The target is the SseB protein N-terminal domain-containing protein from Pseudonocardiaceae.

Target sequence: MSTDSARVTAPEVIPPVVYVPCSAVAEDEVTVDVRESRNGERVLLVYSALDRLIELAGPHQPWVLLPTAQLEQVNEYAPFDMIVFDMEIPEEHRRKAA

Starting antibody Fv, with heavy (H:) and light (L:) chains each numbered sequentially: VH: QVQLQESGPGLVKPSETLSLTCTVSGGSPLSPNSTLGWIRQPPGKGLEWIGSIYGSGSDNYNPSLKSRVTISVDTSKNQFSLKMNSMTAADTAVYYCARELKIEFSNNKDSKIWIAKYWGQGTLVTVSS VL: QSALTQPPSVSGAPGQRVAISCTGSSAASGGRYFVHWYQQLPRTAPKLLIYGNYVRLSGVPDRFSGSQSGTSASLVITGLQPEDEADYFCQSWERRSRPWVFGTGTKVTVL

The two are predicted to dock like this:
Amino acid sequence: MSTDSARVTAPEVIPPVVYVPCSAVAEDEVTVDVRESRNGERVLLVYSALDRLIELAGPHQPWVLLPTAQLEQVNEYAPFDMIVFDMEIPEEHRRKAA
Amino acid sequence: QVQLQESGPGLVKPSETLSLTCTVSGGSPLSPNSTLGWIRQPPGKGLEWIGSIYGSGSDNYNPSLKSRVTISVDTSKNQFSLKMNSMTAADTAVYYCARELKIEFSNNKDSKIWIAKYWGQGTLVTVSS
Amino acid sequence: QSALTQPPSVSGAPGQRVAISCTGSSAASGGRYFVHWYQQLPRTAPKLLIYGNYVRLSGVPDRFSGSQSGTSASLVITGLQPEDEADYFCQSWERRSRPWVFGTGTKVTVL
């Protein structure tokens, strides 16, 4: 099968870069959060703007910017099955202040 | 803010060994996951990656230089070093150390992006008889 | 050894647009080509401007942007300024154990 992109739920206008939740941001290491759906799918949550990330994932969620074009390609670059834009993270699953 | 400073001799005779040290300061201390590199630039030419090392000691080298290069790290001193044997005039260059930013994915350690984010000022090494 | 190909020089007057291409010798990563871009002002160390073709670091003016077409990446400078006169290098984005490869470098001259 020659599919080369993850399934994407995207806004009407797709920005060239997106805000991607990560576990921590340090001078020399960033680990991007990849989540698992109920069906075992690997899901990357992304946000189209910083105020969207703050509203939907909370003000304490670390993030890194990544190119959108890279994220649409699933081949050897991205270890996920789906990219989901601007999804609300339930408050009980949000990161709290450090 | 992260700062890097190269130190070592500016003049090396042909066939001798170059030894440089890079001291990292101004940011978080080096850890086993820190990734550090050496890059050189011959006068008027482009950049050449020499090699990289994790704070844990795991190293990786440019295949064209691997036979004569050794990189080492001492995280307790926030230092890492370059040794390059059998220097020739072709090795005359500005030598830079760098601290790399690594972006990885939580579910796949093989999917990494390395970026030379922090650079030292560079030190000119001339190989001359 | 396998440097990425860049034009040796480009020039433009203040306010003009210049573009610097970065082309690899192979399309090993499935036809999409991702690079980092560095600016090297005279007698200084390289400075990271853009990573992953598109992502500007904080403090980099928005007149610097990246693009990609086929197996080639480009750095674009719009509204060219005298302080943009520098050497520019691309570096391949390698996901795994392949060595870092830098571009041959491009000197930007502001007329």
């Amino acid at each position: 099968m020659s599919t080369d992109s993850a399934r994407v739920t995207a806004p009407e206008v797709i920005p060239p870069v997106v805000y991607v939740p990560c576990s921590a941001v340090a001078e020399d290491e960033v680990t991007v959060d990849v989540r698992e759906s109920r069906n075992g799918e690997r899901v990357l949550l992304v946000y189209s703007a910083l105020d969207r990330l703050i509203e939907l994932a909370g003000p304490h969620q670390p993030w890194v910017l990544l190119p959108t074009a890279q994220l649409e390609q699933v081949n050897e670059y991205a270890p996920f099955d789906m990219i989901v834009f601007d999804m609300e993270i339930p408050e009980e699953h949000r990161r709290k202040a450090a | 803010q992260v700062q890097l400073q190269e130190s070592g001799p500016g003049l090396v005779k042909p066939s001798e060994t170059l030894s440089l040290t890079c001291t990292v300061s101004g940011g978080s201390p080096l850890s086993p996951n820190s990734t550090l590199g050496w890059i050189r630039q011959p006068p008027g030419k482009g950049l050449e990656w020499i090699g990289s090392i994790y704070g844990s000691g795991s190293d990786n080298y440019n295949p064209s230089l691997k036979s004569r290069v050794t990189i080492s790290v001492d995280t307790s001193k926030n230092q890492f070093s370059l040794k390059m044997n059998s220097m020739t005039a072709a090795d005359t260059a500005v030598y830079y150390c760098a601290r790399e930013l690594k972006i990885e994915f939580s579910n796949n350690k093989d999917s990494k992006i390395w970026i030379a984010k922090y650079w030292g000022q560079g030190t000119l090494v001339t190989v001359s008889s | 050894q396998s440097a990425l190909t860049q034009p040796p020089s480009v020039s433009g007057a203040p306010g003009q647009r210049v573009a610097i291409s970065c082309t690899g010798s192979s399309a090993a990563s499935g036809g999409r080509y991702f690079v980092h871009w560095y600016q090297q002002l005279p007698r200084t160390a390289p400075k990271l401007l853009i990573y992953g073709n598109y992502v500007r670091l904080s403090g980099v003016p928005d007149r610097f942007s990246g693009s990609q077409s086929g197996t080639s990446a480009s750095l674009v400078i719009t509204g060219l300024q005298p302080e943009d006169e520098a050497d520019y290098f691309c570096q391949s984005w390698e996901r795994r154990s392949r060595p870092w490869v830098f571009g041959t470098g491009t000197k930007v001259t502001v007329l």

All structures and binding effects described here are computed predictions, not experimental measurements.

## H:101 and L:55

We begin with L to I at position H:101 and V to Y at position L:55. The leucine rests against target D28 and E29, the valine against target V17, L65, L66 and P67. Is this mutant predicted to bind less well than the starting design?

Yes, less well. No reliable pose emerges, so the cause stays open, and we keep the starting design.

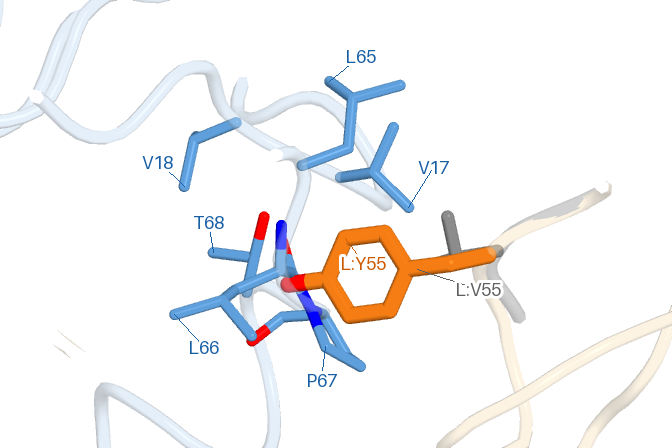
V to Y at position L:55, overlaid on the earlier pose, with the old side chain gray, the new one orange and target residues, including V17 and L65 through P67, blue. Dashes in these pictures mark polar contacts in a single prediction; the text counts only contacts that most of the models share.

## H:110

Take D to L at position H:110, where the aspartate has no steady hold on the target. Is this predicted to be the better binder?

Yes, better, and it becomes the running best. The leucine meets target Y77, whose aromatic ring probably suits a nonpolar neighbour more than a carboxylate.

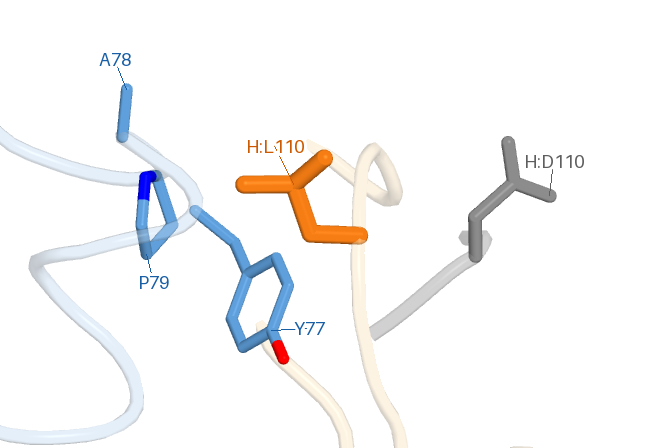
D to L at position H:110, with target Y77, A78 and P79.

## H:104

Consider E to K at position H:104. The glutamate sits near the like charge of target E29, touches T31 and pairs its backbone with V30 and V32. Does predicted binding get worse or better?

Most likely neither, so glutamate stays. Lysine preserves the backbone bonds and adds a salt bridge to E29, whose benefit may be offset by the cost of shedding water.

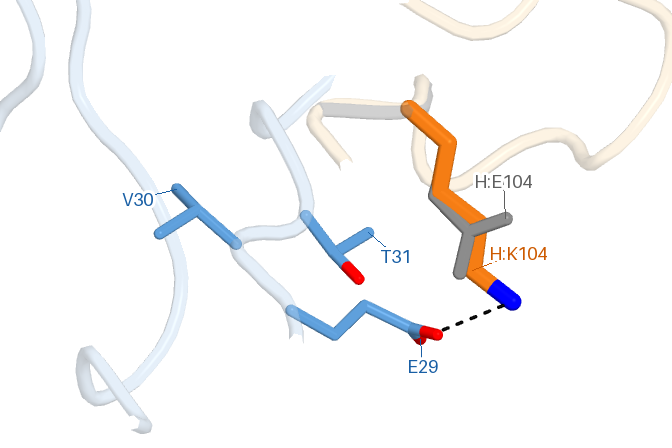
E to K at position H:104, with target E29, V30 and T31.

## L:30 and L:54

Now come G to E at position L:30, which has no steady contact, and Y to R at position L:54, which grazes target V17 and P67. Should we expect an improvement on the running best?

No, a predicted step backward, and neither is kept. The pose shifts, with the arginine touching target Q73 and forming a salt bridge to E76, while the glutamate finds no partner. Lost hydrogen bonds from H:S106 and H:Y118 to the target backbone may outweigh that bridge.

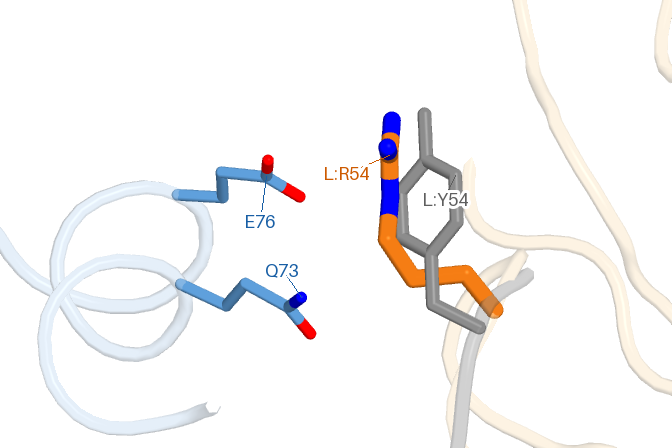
Y to R at position L:54, with target Q73 and E76 and the old binder overlaid on the new pose.

## H:34, L:30 and L:34

This mutant combines S to Y at position H:34, G to L at position L:30 and F to Y at position L:34. The serine hydrogen-bonds to target D28, the glycine has no steady partner, and the phenylalanine lies against target A69, Q70 and Q73. Is modelled binding weaker?

Yes, far weaker, and all three are dropped. Larger side chains might crowd the interface, but there is no dependable pose to show it.

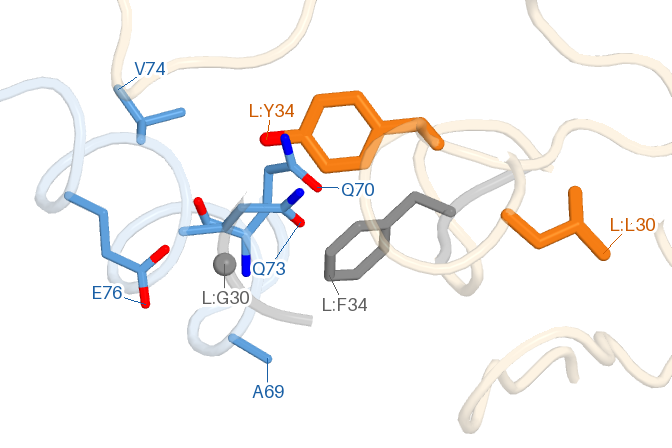
F to Y at position L:34 and G to L at position L:30, overlaid on the earlier pose with target A69, Q70 and Q73.

## H:102 and H:111

Next are K to R at position H:102 and S to P at position H:111. The lysine touches target E29 and pairs its backbone with D28 and V30; the serine brushes target V74. Is this the better binder in the prediction?

Yes, and both carry forward. Arginine keeps the backbone pairing and gains a salt bridge to E29, while proline settles against target Y77 and may stiffen the loop. Either mutation could supply the gain.

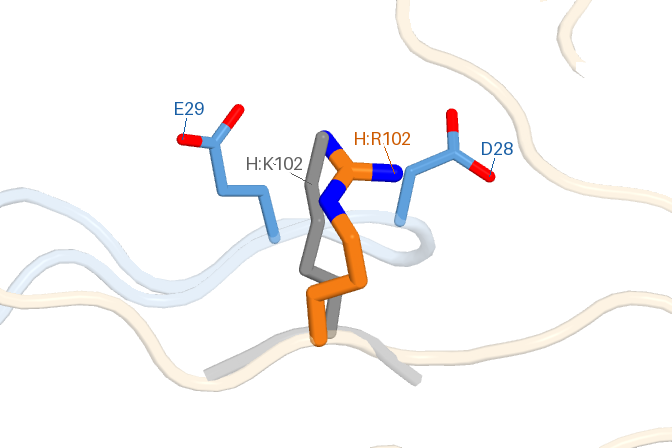
K to R at position H:102, with target D28 and E29.

## H:102 and H:107

Suppose we make R to Y at position H:102 and N to Y at position H:107. The arginine holds that salt bridge; the asparagine touches target V34 and P79 and hydrogen-bonds to the P79 backbone. Would you expect worse or better binding?

Far worse, most likely, so both are discarded. Losing two polar interactions is a plausible cause, though the pose is too uncertain to tell.

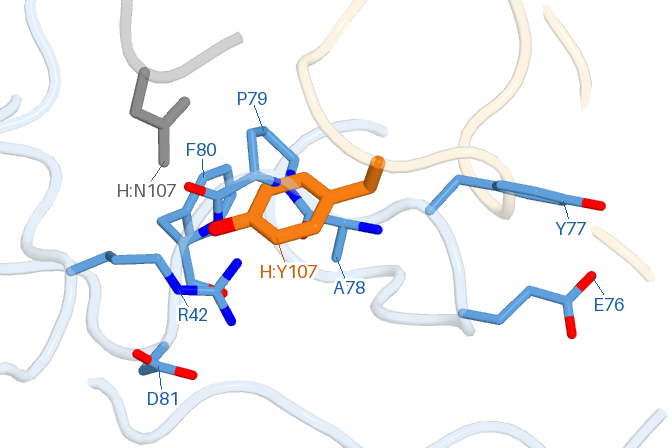
N to Y at position H:107, overlaid on the earlier pose with target R42, P79 and F80.

## H:105, H:112 and H:114

Here we have F to L at position H:105, K to M at position H:112 and W to L at position H:114. Only the phenylalanine has steady contacts, with target V32, V34, L71, P79 and F80. Is an improvement predicted?

Yes, and all three join the running best. H:L105 retains those contacts except L71, and H:L114 makes none. H:M112 reaches target L71 and V74, and its backbone bonds to Q70. Methionine plausibly suits this greasy patch better than lysine, but its contribution is not isolated.

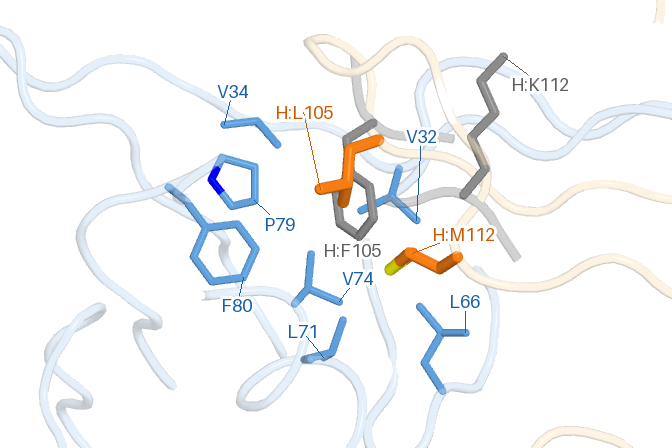
F to L at position H:105 and K to M at position H:112, with target V32, V34, L71, V74 and F80.

## L:52

Try G to W at position L:52, where glycine only skims target P67 and Q70. Is the mutant expected to bind less well?

Yes, less well, so glycine remains. Tryptophan spreads over target L66, P67, Q70, L71 and V74, but H:I103, H:L105 and H:I113 lose contacts. The large ring probably competes with the heavy-chain loop for room.

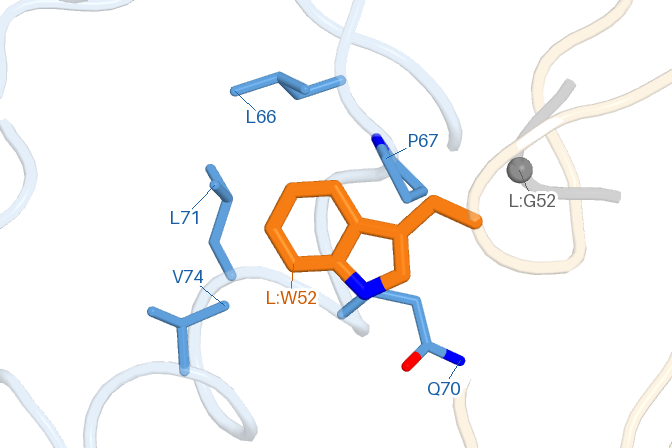
G to W at position L:52, with target L66, P67, Q70, L71 and V74.

## H:104 again

E to K at position H:104 returns, now with arginine at H:102. The glutamate still lies against target E29 and pairs with V30 and V32. Is lysine predicted to be better here?

No, comparable, and it is not adopted. The backbone bonds persist, this time without a salt bridge. Both tests suggest that the backbone matters more here than the charge.

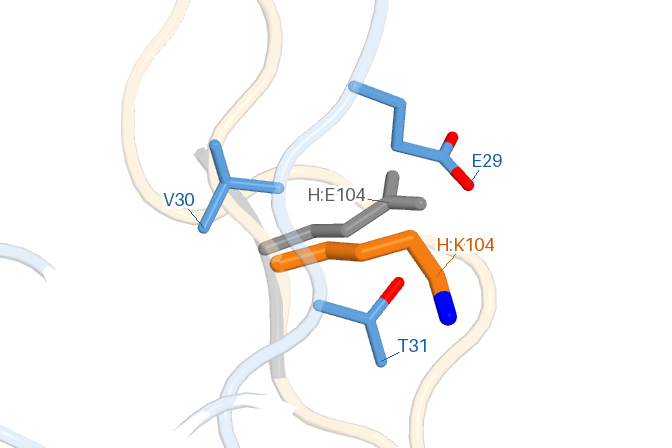
E to K at position H:104, beside target E29, V30 and T31.

## H:28, H:102 and H:104

Combine S to R at position H:28, R to Y at position H:102 and E to K at position H:104. The serine hydrogen-bonds to target E27, while H:R102 forms a salt bridge with target E29, which H:E104 also touches. Which way does predicted binding move?

It gets far worse, and none is kept. The backbone pairing survives, but the hydrogen bonds to E27 and the bridge to E29 vanish, with no replacement from lysine. Together, those losses may explain the drop.

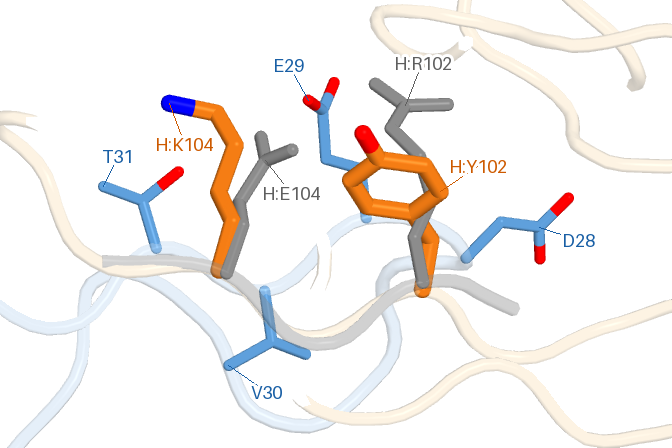
E to K at position H:104 and R to Y at position H:102, with target D28 through T31.

## H:105, L:30 and L:95

Now take L to Q at position H:105, G to M at position L:30 and R to Q at position L:95. The leucine sits among target V32, V34, P79 and F80, the glycine has no steady contact, and the arginine touches and hydrogen-bonds to target Y77. Does the prediction improve?

No, it is roughly equal, and the running best stands. The pose is different: H:Q105 grazes target V84 and F85, and neither new light-chain residue engages. The tie therefore says little about glutamine's fit at the original site.

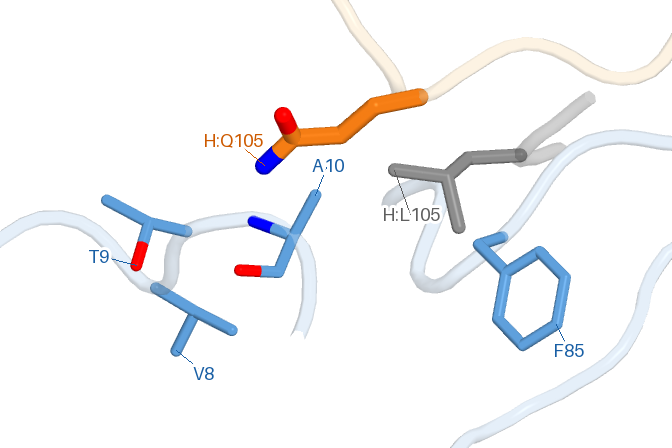
L to Q at position H:105, with target V8, T9, A10 and F85 and the old binder overlaid on the new pose.

## H:34

S to T at position H:34 adds a methyl group to a side chain that hydrogen-bonds to target D28. Does computed binding weaken?

Yes, so serine stays. Threonine loses the hydrogen bond, and H:L101 loses touch with target E29. Perhaps the branch keeps the hydroxyl from lining up with D28.

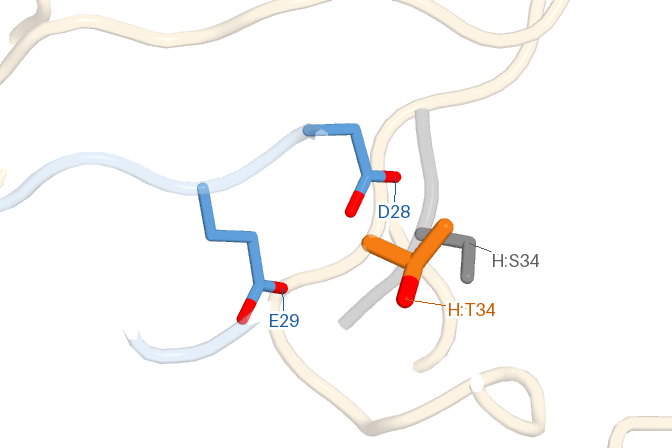
S to T at position H:34, with target D28 and E29.

## H:35, H:107 and L:52

Consider T to S at position H:35, N to Q at position H:107 and G to I at position L:52. On the target, the threonine brushes D28, the asparagine touches V34 and bonds to the P79 backbone, and the glycine skims P67 and Q70. Is this predicted to be the better binder?

No, far worse, and we set it aside. No trustworthy pose explains why, though bulk at L:52 is a suspect, given the tryptophan result.

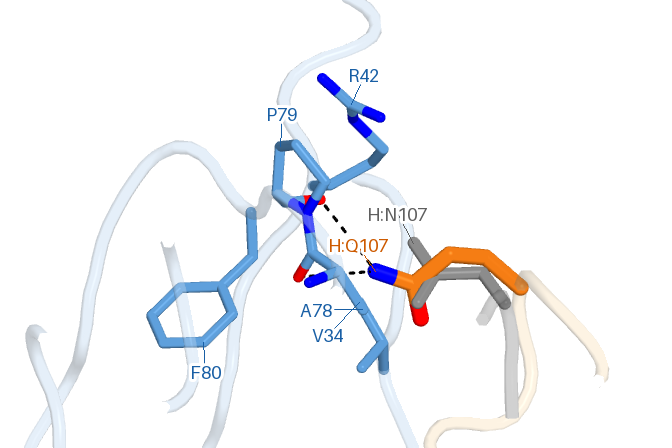
N to Q at position H:107, with target V34, R42 and P79.

## H:107, L:32 and L:34

This mutant carries N to D at position H:107, R to S at position L:32 and F to V at position L:34. On the target, the asparagine contacts V34 and P79, the arginine grazes A69 and Q73, and the phenylalanine covers A69, Q70 and Q73. Is predicted binding worse or better?

Better, most likely, and all three are kept. Aspartate trades the P79 hydrogen bond for a salt bridge to target R42. Serine touches A69 and hydrogen-bonds to target E72 and, through its backbone, Q73, while valine keeps the ring's partners. Charge pairing and a closer fit against the helix may both help, although H:L105 loses V32 and P79.

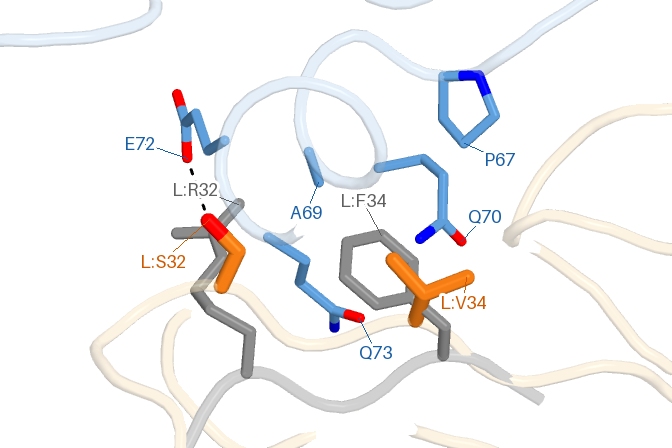
F to V at position L:34 and R to S at position L:32, with target A69, Q70, E72 and Q73.

## What this target wants

That mutant is the overall best, predicted to bind far better than the start: VH: QVQLQESGPGLVKPSETLSLTCTVSGGSPLSPNSTLGWIRQPPGKGLEWIGSIYGSGSDNYNPSLKSRVTISVDTSKNQFSLKMNSMTAADTAVYYCARELRIELSDNKLPMILIAKYWGQGTLVTVSS VL: QSALTQPPSVSGAPGQRVAISCTGSSAASGGSYVVHWYQQLPRTAPKLLIYGNYVRLSGVPDRFSGSQSGTSASLVITGLQPEDEADYFCQSWERRSRPWVFGTGTKVTVL

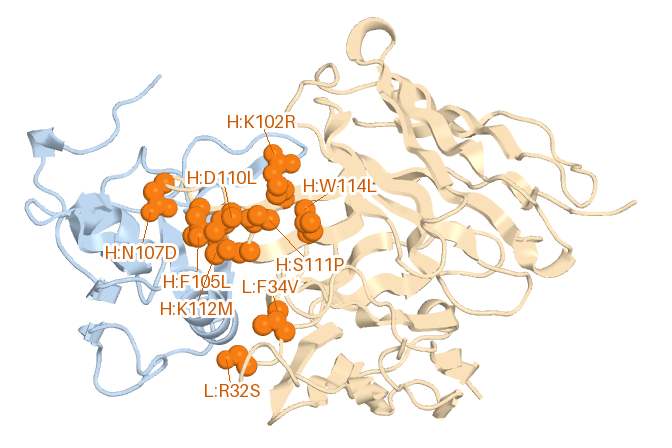
The final complex, with the target pale blue, the binder pale orange and side chains that differ from the start as orange spheres.

The predictions favor a heavy-chain loop whose backbone, at H:102, H:104 and H:106, pairs with target D28, V30 and V32. The acidic stretch there is met by polar partners: H:S28 for E27, H:S34 and H:R99 for D28, and H:R102 for E29.

They also favor nonpolar side chains along that loop, most clearly leucine at H:110 against target Y77. Other favored choices arrive in groups and share their credit. These include H:L105 against target V34 and F80, H:P111 beside Y77, H:M112 against L66 and V74, an acid at H:107 facing R42, and the smaller L:S32 and L:V34 against the helix.

They argue against bulk at L:52 and against enlarging the serine at H:34, and they give no reward for reversing the charge at H:104. New contacts do not guarantee better predicted binding, especially when existing ones are lost along the way.